# Recognition of a PadR-family regulator by an antibody Fv

The target was a bacterial transcription regulator, a PadR N-terminal domain-containing protein: MRNVSAADLEGVLPLSRSLLHLLLALQEGARHGYAVKKRVEALSNGVVKMGPGTLYTTIQRAEDQGLVRESHERPPEEQDQAQRRYYELTDLGRAALAAEVDRLDVFVASARAALGGATA

The starting Fv had a heavy chain (HC) and a light chain (LC), each numbered sequentially: VH: QVQLVQSGAEVKKPGSSVKVSCKASGGTSSVYFISWVRQAPGQGLEYLGYIFPTLDFSRYNQKFKGRVTITADKSTSTAYMELSSLRSEDTAVYYCARWDVSPGTGDSKLYWGQGTMVTVSS VL: DVVMTQSPLSLPVTLGQPASISCRSSQSLVARSGATSLYWFQQRPGQSPRRLIYKASNRASGVPDRFSGSGSGTDFTLKISRVEAEDVGVYYCMQDLDFIWTFGQGTKLEIK

Backbone model:
């Protein structure tokens, strides 16, 4: 197990943009690195792009913080890719993603209220 | 200051199901999860599982796998715990607990509901 | 799975005297961040649990300073410097590694 707790969740927030997109890309299931890169690009509508070095640096940072781990599970259509390294969210990673989304939701609500008050 | 109010006591027959609600009011924390704990009469505390409501992401104590379901409705700030195939040994007080996480550092806050007595008898 | 073991399970104490409760975990409770994921709870008769100590040694807000926690790794102690009548209840240690809570068996503190 990863030996993570509520204290670790306190320490990993807020997430960087790259970490947020990485965790979102893995929410749907385990992915190898290139699949992660493509999913991050799709999720950000092309705004967040990762070169190979940046991709694996972001993955390494996520592993170091206990947010992701190497996985042996494969999507059914990718079972013959056993030699690629696949990654998946840990429970801390799932918790951090949920928490960051909630943080952003509160921020957006506050921003809308401020913009409405300022313009009306 | 968060307050958790649980649904009222229930008397159930063996084989039926119970669904306990836990409604949060007050508070300003955006980061939280809900845990469920039970306590049979004269016994210790026993963990059932938790939910992070935003992703509907939950985990359960393996002892209860297949019988417990934890859900949440963010629009009403209410979490639910459902226990199926009830037995007499499921007679207990069921508590919800809300853990409000403080990002960065600090003292995360933990709030408890008042408890819901569930009695399973013929 | 982490196993939490408390001793004693029953603790009769004379008013005004100190009390000490031990908790041992089957594995280290030091989380990835370096924090110790060990908590102490008090449950007075007929009430919901109340958190006394978090991160092994920090008192929660509103907890009297006669309560103190200590220990590291796998061995932890809750101390009450002078037991008062209101301290009657059951005390639990708890760990939350992997967000799964595991409680000790509880220590019933009684005035004798």
């Amino acid at each position: 197990m990863r030996n993570v707790s509520a204290a670790d969740l306190e320490g990993v927030l807020p997430l960087s943009r790259s970490l947020l997109h990485l965790l979102l890309a893995l929410q749907e299931g385990a992915r190898h690195g290139y699949a992660v890169k493509k999913r991050v690009e799709a999720l950000s509508n092309g705004v967040v792009k990762m070169g190979p070095g940046t991709l694996y640096t972001t993955i390494q940072r996520a592993e170091d913080q206990g947010l992701v781990r190497e996985s042996h599970e494969r999507p059914p259509e990718e079972q013959d890719q056993a030699q690629r390294r696949y990654y998946e969210l840990t429970d801390l990673g799932r918790a951090a993603l949920a928490a960051e989304v909630d943080r952003l939701d509160v921020f957006v609500a506050s921003a809308r209220a401020a913009l409405g008050g300022a313009t009306a | 200051q968060v307050q958790l109010v649980q649904s009222g006591a229930e008397v159930k027959k063996p084989g039926s199901s119970v669904k306990v609600s836990c409604k949060a009011s007050g508070g300003t924390s955006s980061v939280y999860f809900i845990s469920w704990v039970r306590q049979a009469p004269g016994q210790g505390l026993e963990y059932l599982g938790y939910i992070f409501p935003t992703l509907d992401f939950s985990r359960y104590n393996q002892k209860f796998k297949g019988r417990v379901t934890i859900t949440a409705d963010k629009s009403t700030s209410t979490a639910y715990m459902e226990l199926s195939s009830l037995r007499s040994e499921d007679t207990a007080v069921y508590y919800c607990a809300r853990w409000d996480v403080s990002p960065g550092t600090g003292d995360s806050k933990l709030y408890w509901g008042q408890g819901t007595m569930v009695t399973v008898s013929s | 799975d982490v196993v939490m073991t408390q001793s004693p399970l029953s603790l009769p104490v004379t008013l005004g005297q100190p009390a000490s409760i031990s908790c041992r975990s089957s594995q280290s409770l030091v989380a990835r961040s370096g924090a110790t994921s060990l908590y102490w709870f008090q449950q007075r008769p007929g009430q919901s649990p109340r958190r006394l100590i978090y991160k092994a040694s920090n008192r929660a807000s509103g907890v009297p300073d006669r309560f103190s926690g200590s220990g590291s790794g796998t061995d932890f102690t809750l101390k009450i410097s002078r037991v008062e009548a209101e301290d009657v209840g059951v005390y639990y240690c708890m760990q939350d590694l992997d967000f799964i809570w595991t409680f000790g068996q509880g220590t019933k503190l009684e005035i004798k």

All structures and effects on binding described here were predicted by computer, and none was measured in a laboratory.

## CDR-H2 and CDR-L3

The first variant combined HC F52W, in CDR-H2, with LC D96N, in CDR-L3, and predicted affinity fell sharply. In the starting design, HC Phe52 lay against target Leu9, Ala95 and Ala98, while LC Asp96 touched target Ser5 and hydrogen-bonded to the backbone of Ala6. The variant could not be placed reliably on the target. Tryptophan may have been too bulky for the site, but the effects of the two changes could not be separated. The starting sequence remained the working design.

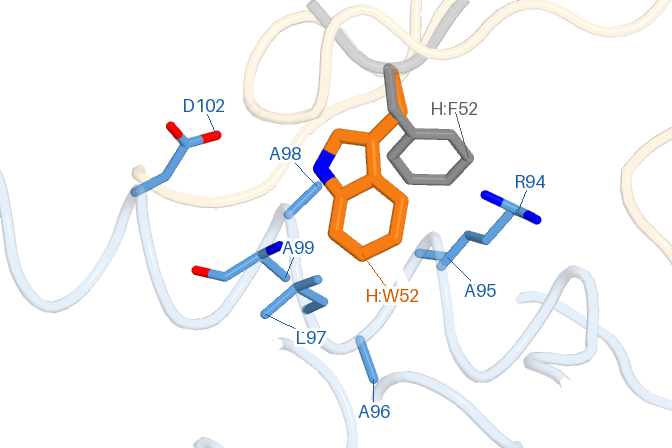
HC F52W laid onto the earlier design's pose near target Ala95 and Ala98, with the old side chain in gray, the new one in orange and target residues in blue. Only one of the repeated predictions is pictured each time, with dashes for its possible hydrogen bonds; the description keeps to bonds found in a majority of the models.

With LC D98H, in CDR-L3, the modelled interaction got weaker. LC Asp98 had paired with target Val4 through a hydrogen bond between their backbones. Histidine could in principle have kept that bond, but its position was uncertain, so the contacts did not explain the loss.

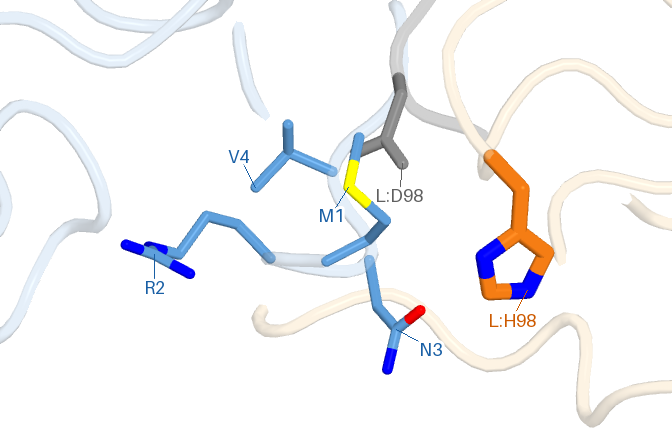
LC D98H superimposed on the earlier design's pose, beside target Met1 to Val4.

HC T54R, in CDR-H2, ranked worse than the working design. The threonine had rested on target Ala98 and Val101 and hydrogen-bonded to Asp102. Arginine still touched Ala98 and formed a salt bridge with Asp102, but it left Val101, and HC Phe57 lost contact with target Asp91. An ion pair must pay for stripping water from both charges, and this one apparently did not make up for the lost packing.

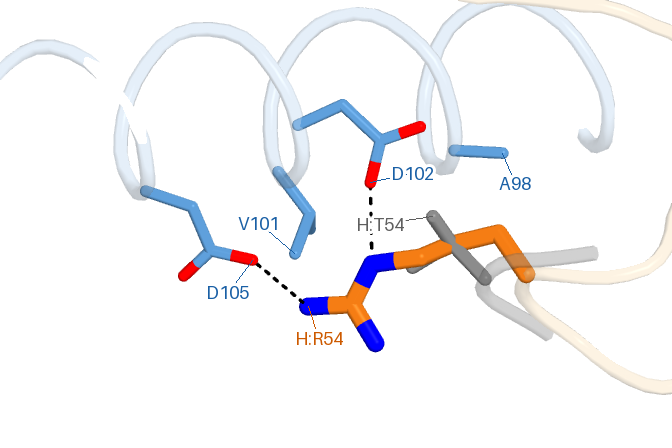
HC T54R with target Ala98, Val101, Asp102 and Asp105.

## The light chain and the target's N-terminal segment

LC R32F replaced an arginine in CDR-L1, and predicted affinity increased. The arginine had lain against target Val4, Gln65 and Gly66, with a hydrogen bond to the backbone of Asp64. Phenylalanine gave up that bond but extended the packing to target Met1, Arg2 and Asp64, while its backbone stayed bonded to Asn3 and Asp8. A flat ring probably covered this patch better than a flexible, charged chain. Elsewhere, LC Asp96 gained a hydrogen bond to target Ser5, and HC Gly104 and Ser108 lost theirs to target Glu10. The change entered the working design.

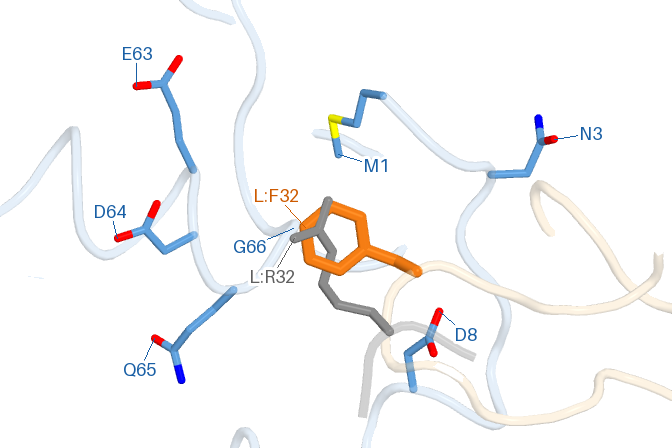
LC R32F among target Met1, Asn3, Asp8 and Glu63 to Gly66.

Predicted affinity stayed about level with LC D96T. The aspartate had hydrogen-bonded to target Ser5 and the backbone of Ala6. Threonine lost the Ala6 bond but engaged Ser5 through both its side chain and its backbone. HC Ser108 regained its bond to target Glu10, while the side chain of LC Asp98 lost one to target Val4. Gains and losses seemed to cancel, and LC Asp96 was retained.

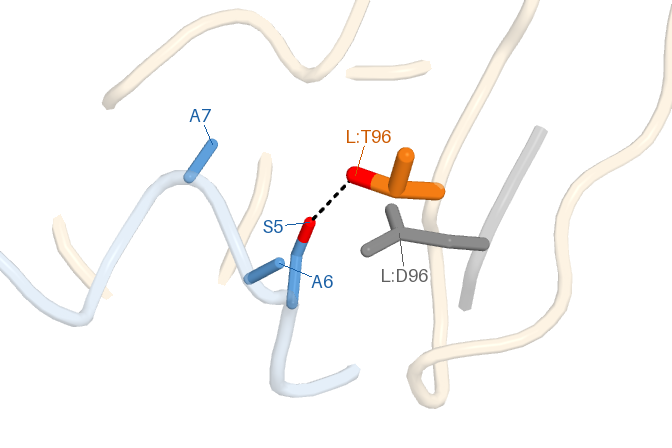
LC D96T next to target Ser5, Ala6 and Ala7.

LC F99D, further along CDR-L3, made the modelled interaction much weaker. The phenylalanine had bridged two parts of the target, touching Val4, Ser5 and Ala6 near the N-terminus and Asp91, Leu92 and Ala95 on a helix. No dependable structure emerged for the variant. Aspartate presumably removed the nonpolar surface that filled this junction, and it may also have been repelled by target Asp91.

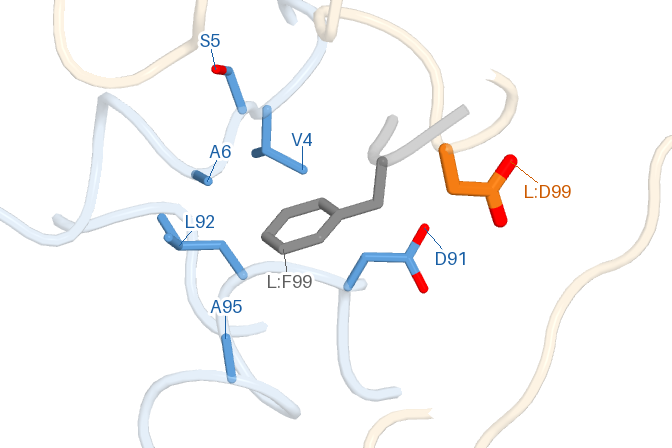
LC F99D laid onto the earlier design's pose, with target Val4 to Ala6, Asp91, Leu92 and Ala95.

## CDR-L1 and the other loops around the target's helices

The next variant paired HC F52L with LC A31V, and predicted affinity rose. In the working design HC Phe52 had touched target Arg94 and Ala95. Leucine met Arg94 and Ala98, and HC Phe33 took up the contact with target Ala95. LC Ala31 had only grazed the N-terminal segment, whereas valine fitted against target Asn3, Val4, Ser5 and Asp8 and bonded to Arg2 through its backbone. Closer filling at either site could have outweighed the loss of the LC Phe32 backbone bond to target Asp8. Neither change was tested alone, and both were carried forward.

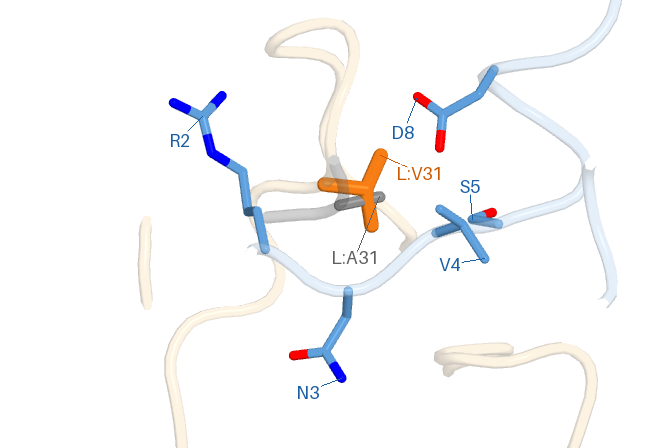
LC A31V alongside target Arg2 to Ser5 and Asp8.

LC A35R, in CDR-L1, ranked about the same as the working design. Alanine had scarcely reached target Ala7. Arginine lay along Ala7 and Glu10, forming a salt bridge with the glutamate and a hydrogen bond to its backbone. The cost of ordering and desolvating a long side chain may have absorbed the benefit, and the change was not kept.

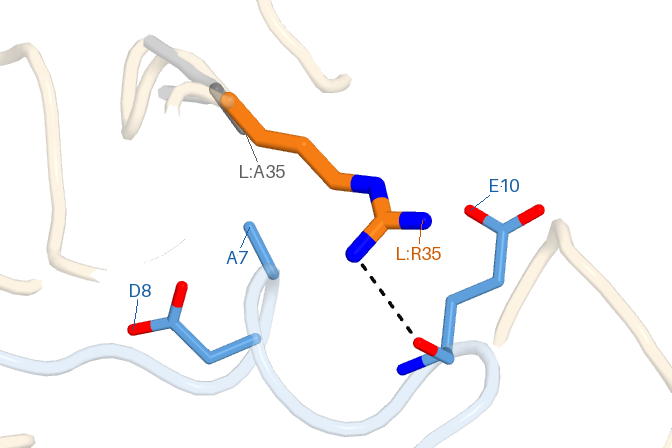
LC A35R with target Ala7, Asp8 and Glu10.

When LC S33R and LC D98I were made together, predicted affinity decreased. LC Ser33 had held target Asp8 through both its backbone and its hydroxyl group. Arginine kept the backbone bond and reached target Gly11 and Val12, but its side chain made no bond to Asp8 despite the opposite charge. Isoleucine preserved the backbone pairing with target Val4 while losing the side-chain hydrogen bonds that LC Asp98 had made to target Asn3 and Val4. Either loss of polar contact could have been responsible.

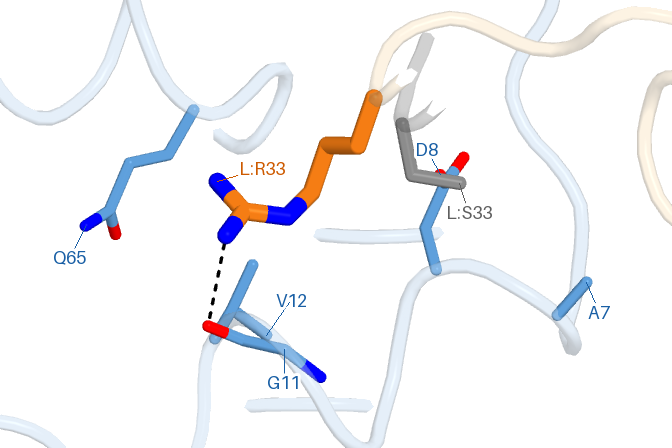
LC S33R near target Asp8, Gly11, Val12 and Gln65.

HC P103I, in CDR-H3, together with LC L97A, in CDR-L3, left the modelled interaction essentially unchanged. Isoleucine kept the proline's contact with target Leu13 and added Arg103. Alanine still touched target Asn3, as leucine had, although LC Asp98 lost its hydrogen bond to that residue. Both positions may have been tolerant, or opposing effects may have cancelled. Neither change was adopted.

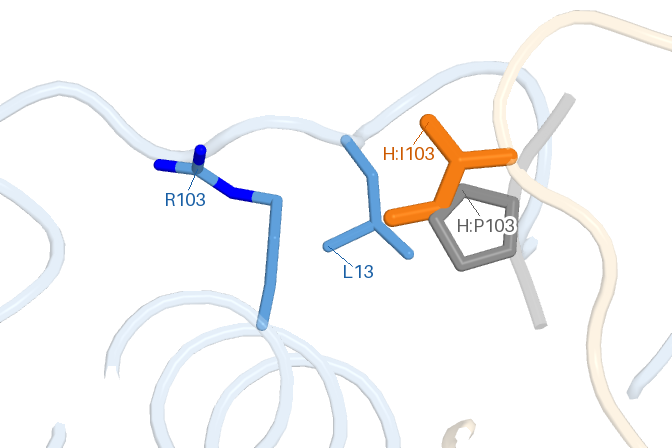
HC P103I with target Leu13 and Arg103.

A variant carrying only LC S33N ranked worse. Like serine, asparagine touched target Asp8 and bonded to it through the backbone, but the side-chain hydrogen bond disappeared. Arginine had lost the same bond, which suggested that the short hydroxyl of serine was particularly well placed to meet this carboxylate.

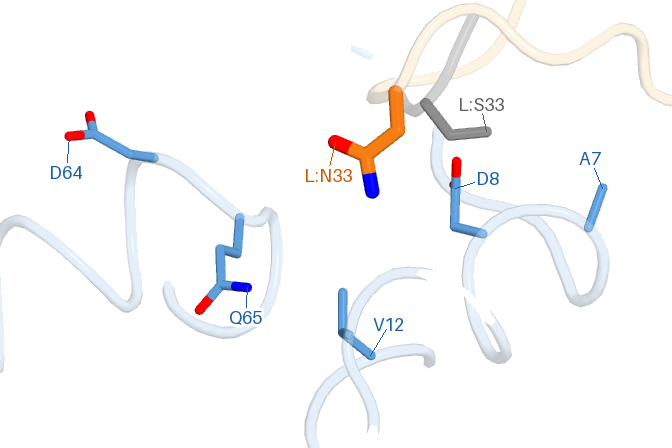
LC S33N among target Ala7, Asp8, Val12, Asp64 and Gln65.

Predicted affinity fell with LC V31L. Leucine touched the same target residues as valine, namely Asn3, Val4, Ser5 and Asp8, but lacked the backbone hydrogen bond to Arg2. The neighbouring LC Phe32 left target Gly66, and HC Leu55 and Pro103 parted from target Gln27 and Leu13, respectively. The longer side chain may have shifted the whole Fv slightly without finding new surface to cover.

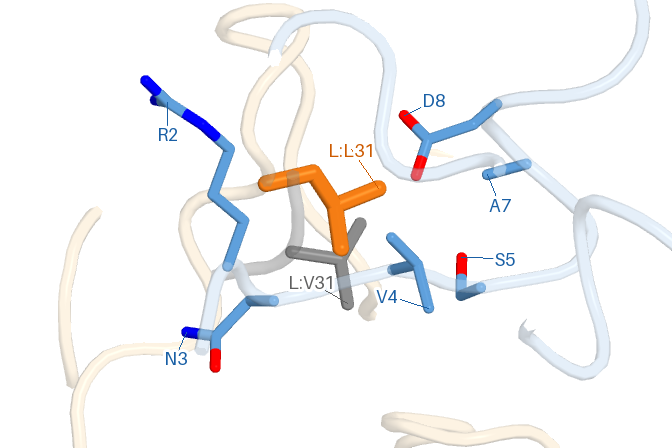
LC V31L beside target Arg2 to Ser5, Ala7 and Asp8.

## The surfaces around target Arg94, Ser5 and Val4

HC L55E, in CDR-H2, was combined with LC S37T, in CDR-L1, and the variant ranked far worse. HC Leu55 had nestled against target Gln27, Arg94 and Leu97, while LC Ser37 had made only a glancing contact with target Ser5. The variant's binding geometry was uncertain. A carboxylate may have been poorly suited to the leucine's packing site, or threonine's extra methyl group may have crowded CDR-L1, and the pair did not distinguish these explanations.

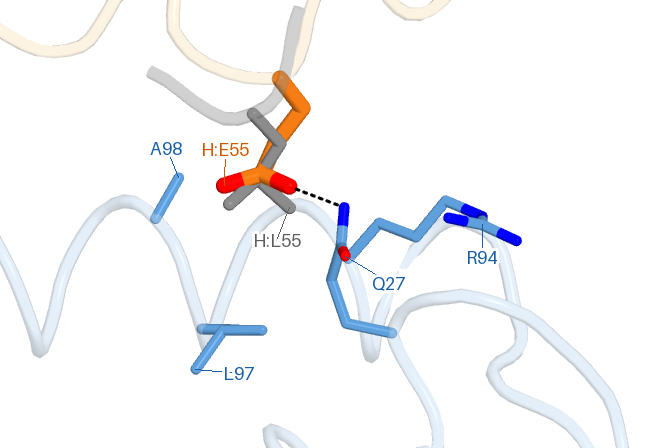
HC L55E with target Gln27, Arg94, Leu97 and Ala98.

LC S37R was then made alone, and predicted affinity decreased greatly. The serine had hardly touched target Ser5, so little direct contact was at stake. The arginine variant gave no trustworthy arrangement to inspect, but a lack of room for so large a side chain was a plausible cause.

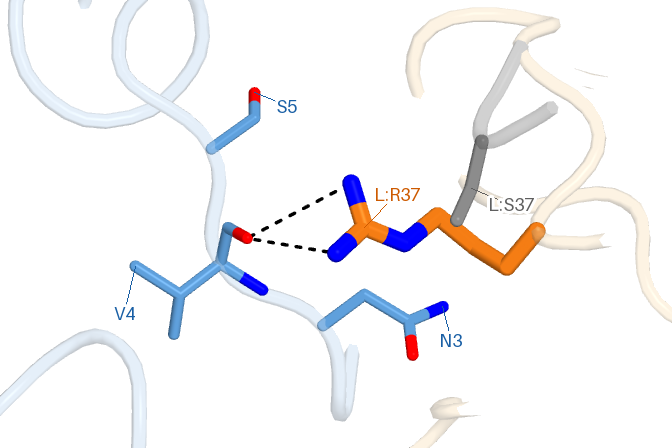
LC S37R near target Asn3, Val4 and Ser5.

With LC D98E, the modelled interaction got stronger. Glutamate kept the aspartate's hydrogen bonds to the backbone of target Val4 and still touched Asn3, though it no longer bonded to it. Longer by a methylene group, it also formed a salt bridge with Arg69 on a target strand. The gain probably came from extending the charge while keeping the hold on Val4, a combination unavailable to histidine or isoleucine. The change joined the working design.

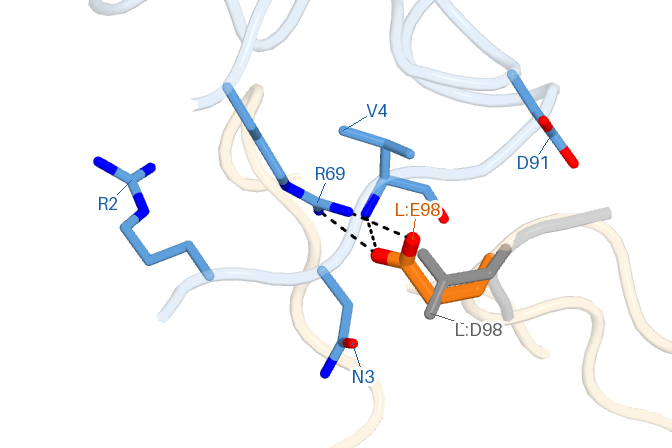
LC D98E with target Arg2, Asn3, Val4, Arg69 and Asp91.

LC S37H brought a steep fall in predicted affinity. Histidine pressed against target Ser5 and Ala7, making more contact than serine had. However, LC Ser33 lost its packing and backbone hydrogen bond with target Asp8, and HC Val31 left target Asp102. The ring seemed to wedge CDR-L1 away from the target, a reading consistent with the other variants that enlarged this position.

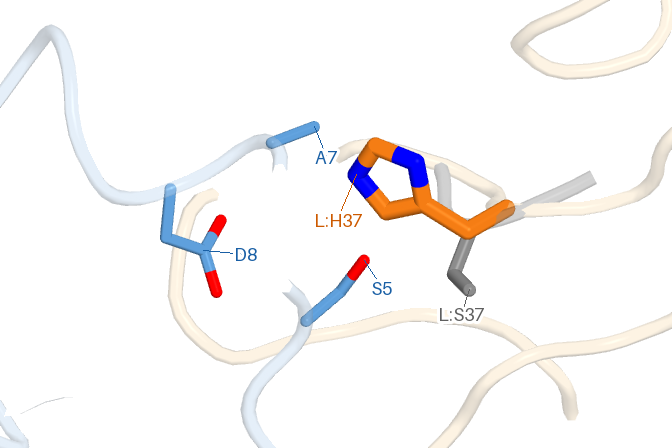
LC S37H beside target Ser5, Ala7 and Asp8.

## The interface as a whole

The best design carried HC F52L with LC A31V, R32F and D98E, and it ranked far better than the starting Fv.

Its sequence was: VH: QVQLVQSGAEVKKPGSSVKVSCKASGGTSSVYFISWVRQAPGQGLEYLGYILPTLDFSRYNQKFKGRVTITADKSTSTAYMELSSLRSEDTAVYYCARWDVSPGTGDSKLYWGQGTMVTVSS VL: DVVMTQSPLSLPVTLGQPASISCRSSQSLVVFSGATSLYWFQQRPGQSPRRLIYKASNRASGVPDRFSGSGSGTDFTLKISRVEAEDVGVYYCMQDLEFIWTFGQGTKLEIK

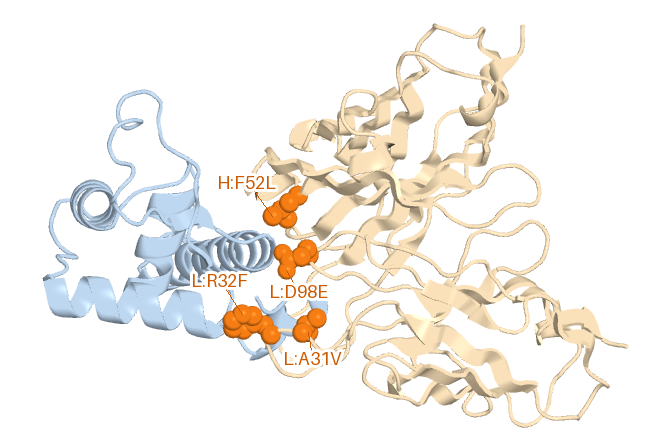
The whole final complex, with the target in pale blue, the binder in pale orange and the side chains that differ from the start as orange spheres.

The predictions favored a light chain fitted closely along the target's N-terminal segment. Aromatic rings suited the places where that segment met the rest of the fold, with LC Phe32 beside target Asp64 to Gly66 and LC Phe99 beside target Asp91 and Leu92. LC position 31 preferred compact valine to leucine, and LC position 33 preferred a serine hydroxyl directed at target Asp8. LC position 98 did best with an acid long enough to reach target Arg69 while remaining paired with Val4.

On the heavy chain, the favored design laid Val31, Leu52, Thr54, Leu55 and Phe57 along the target helix bearing Arg94 and Ala98, with HC Arg59 pairing with target Asp91. Of these, only Thr54 was tested in isolation, and it was preferred to arginine.

The predictions argued against enlarging LC Ser37, replacing LC Phe99 with an acid, or trading close packing for a salt bridge. Added contacts alone were not enough, and the favored side chains appeared to be those that fitted the available space while preserving the hold on target Val4 and Asp8.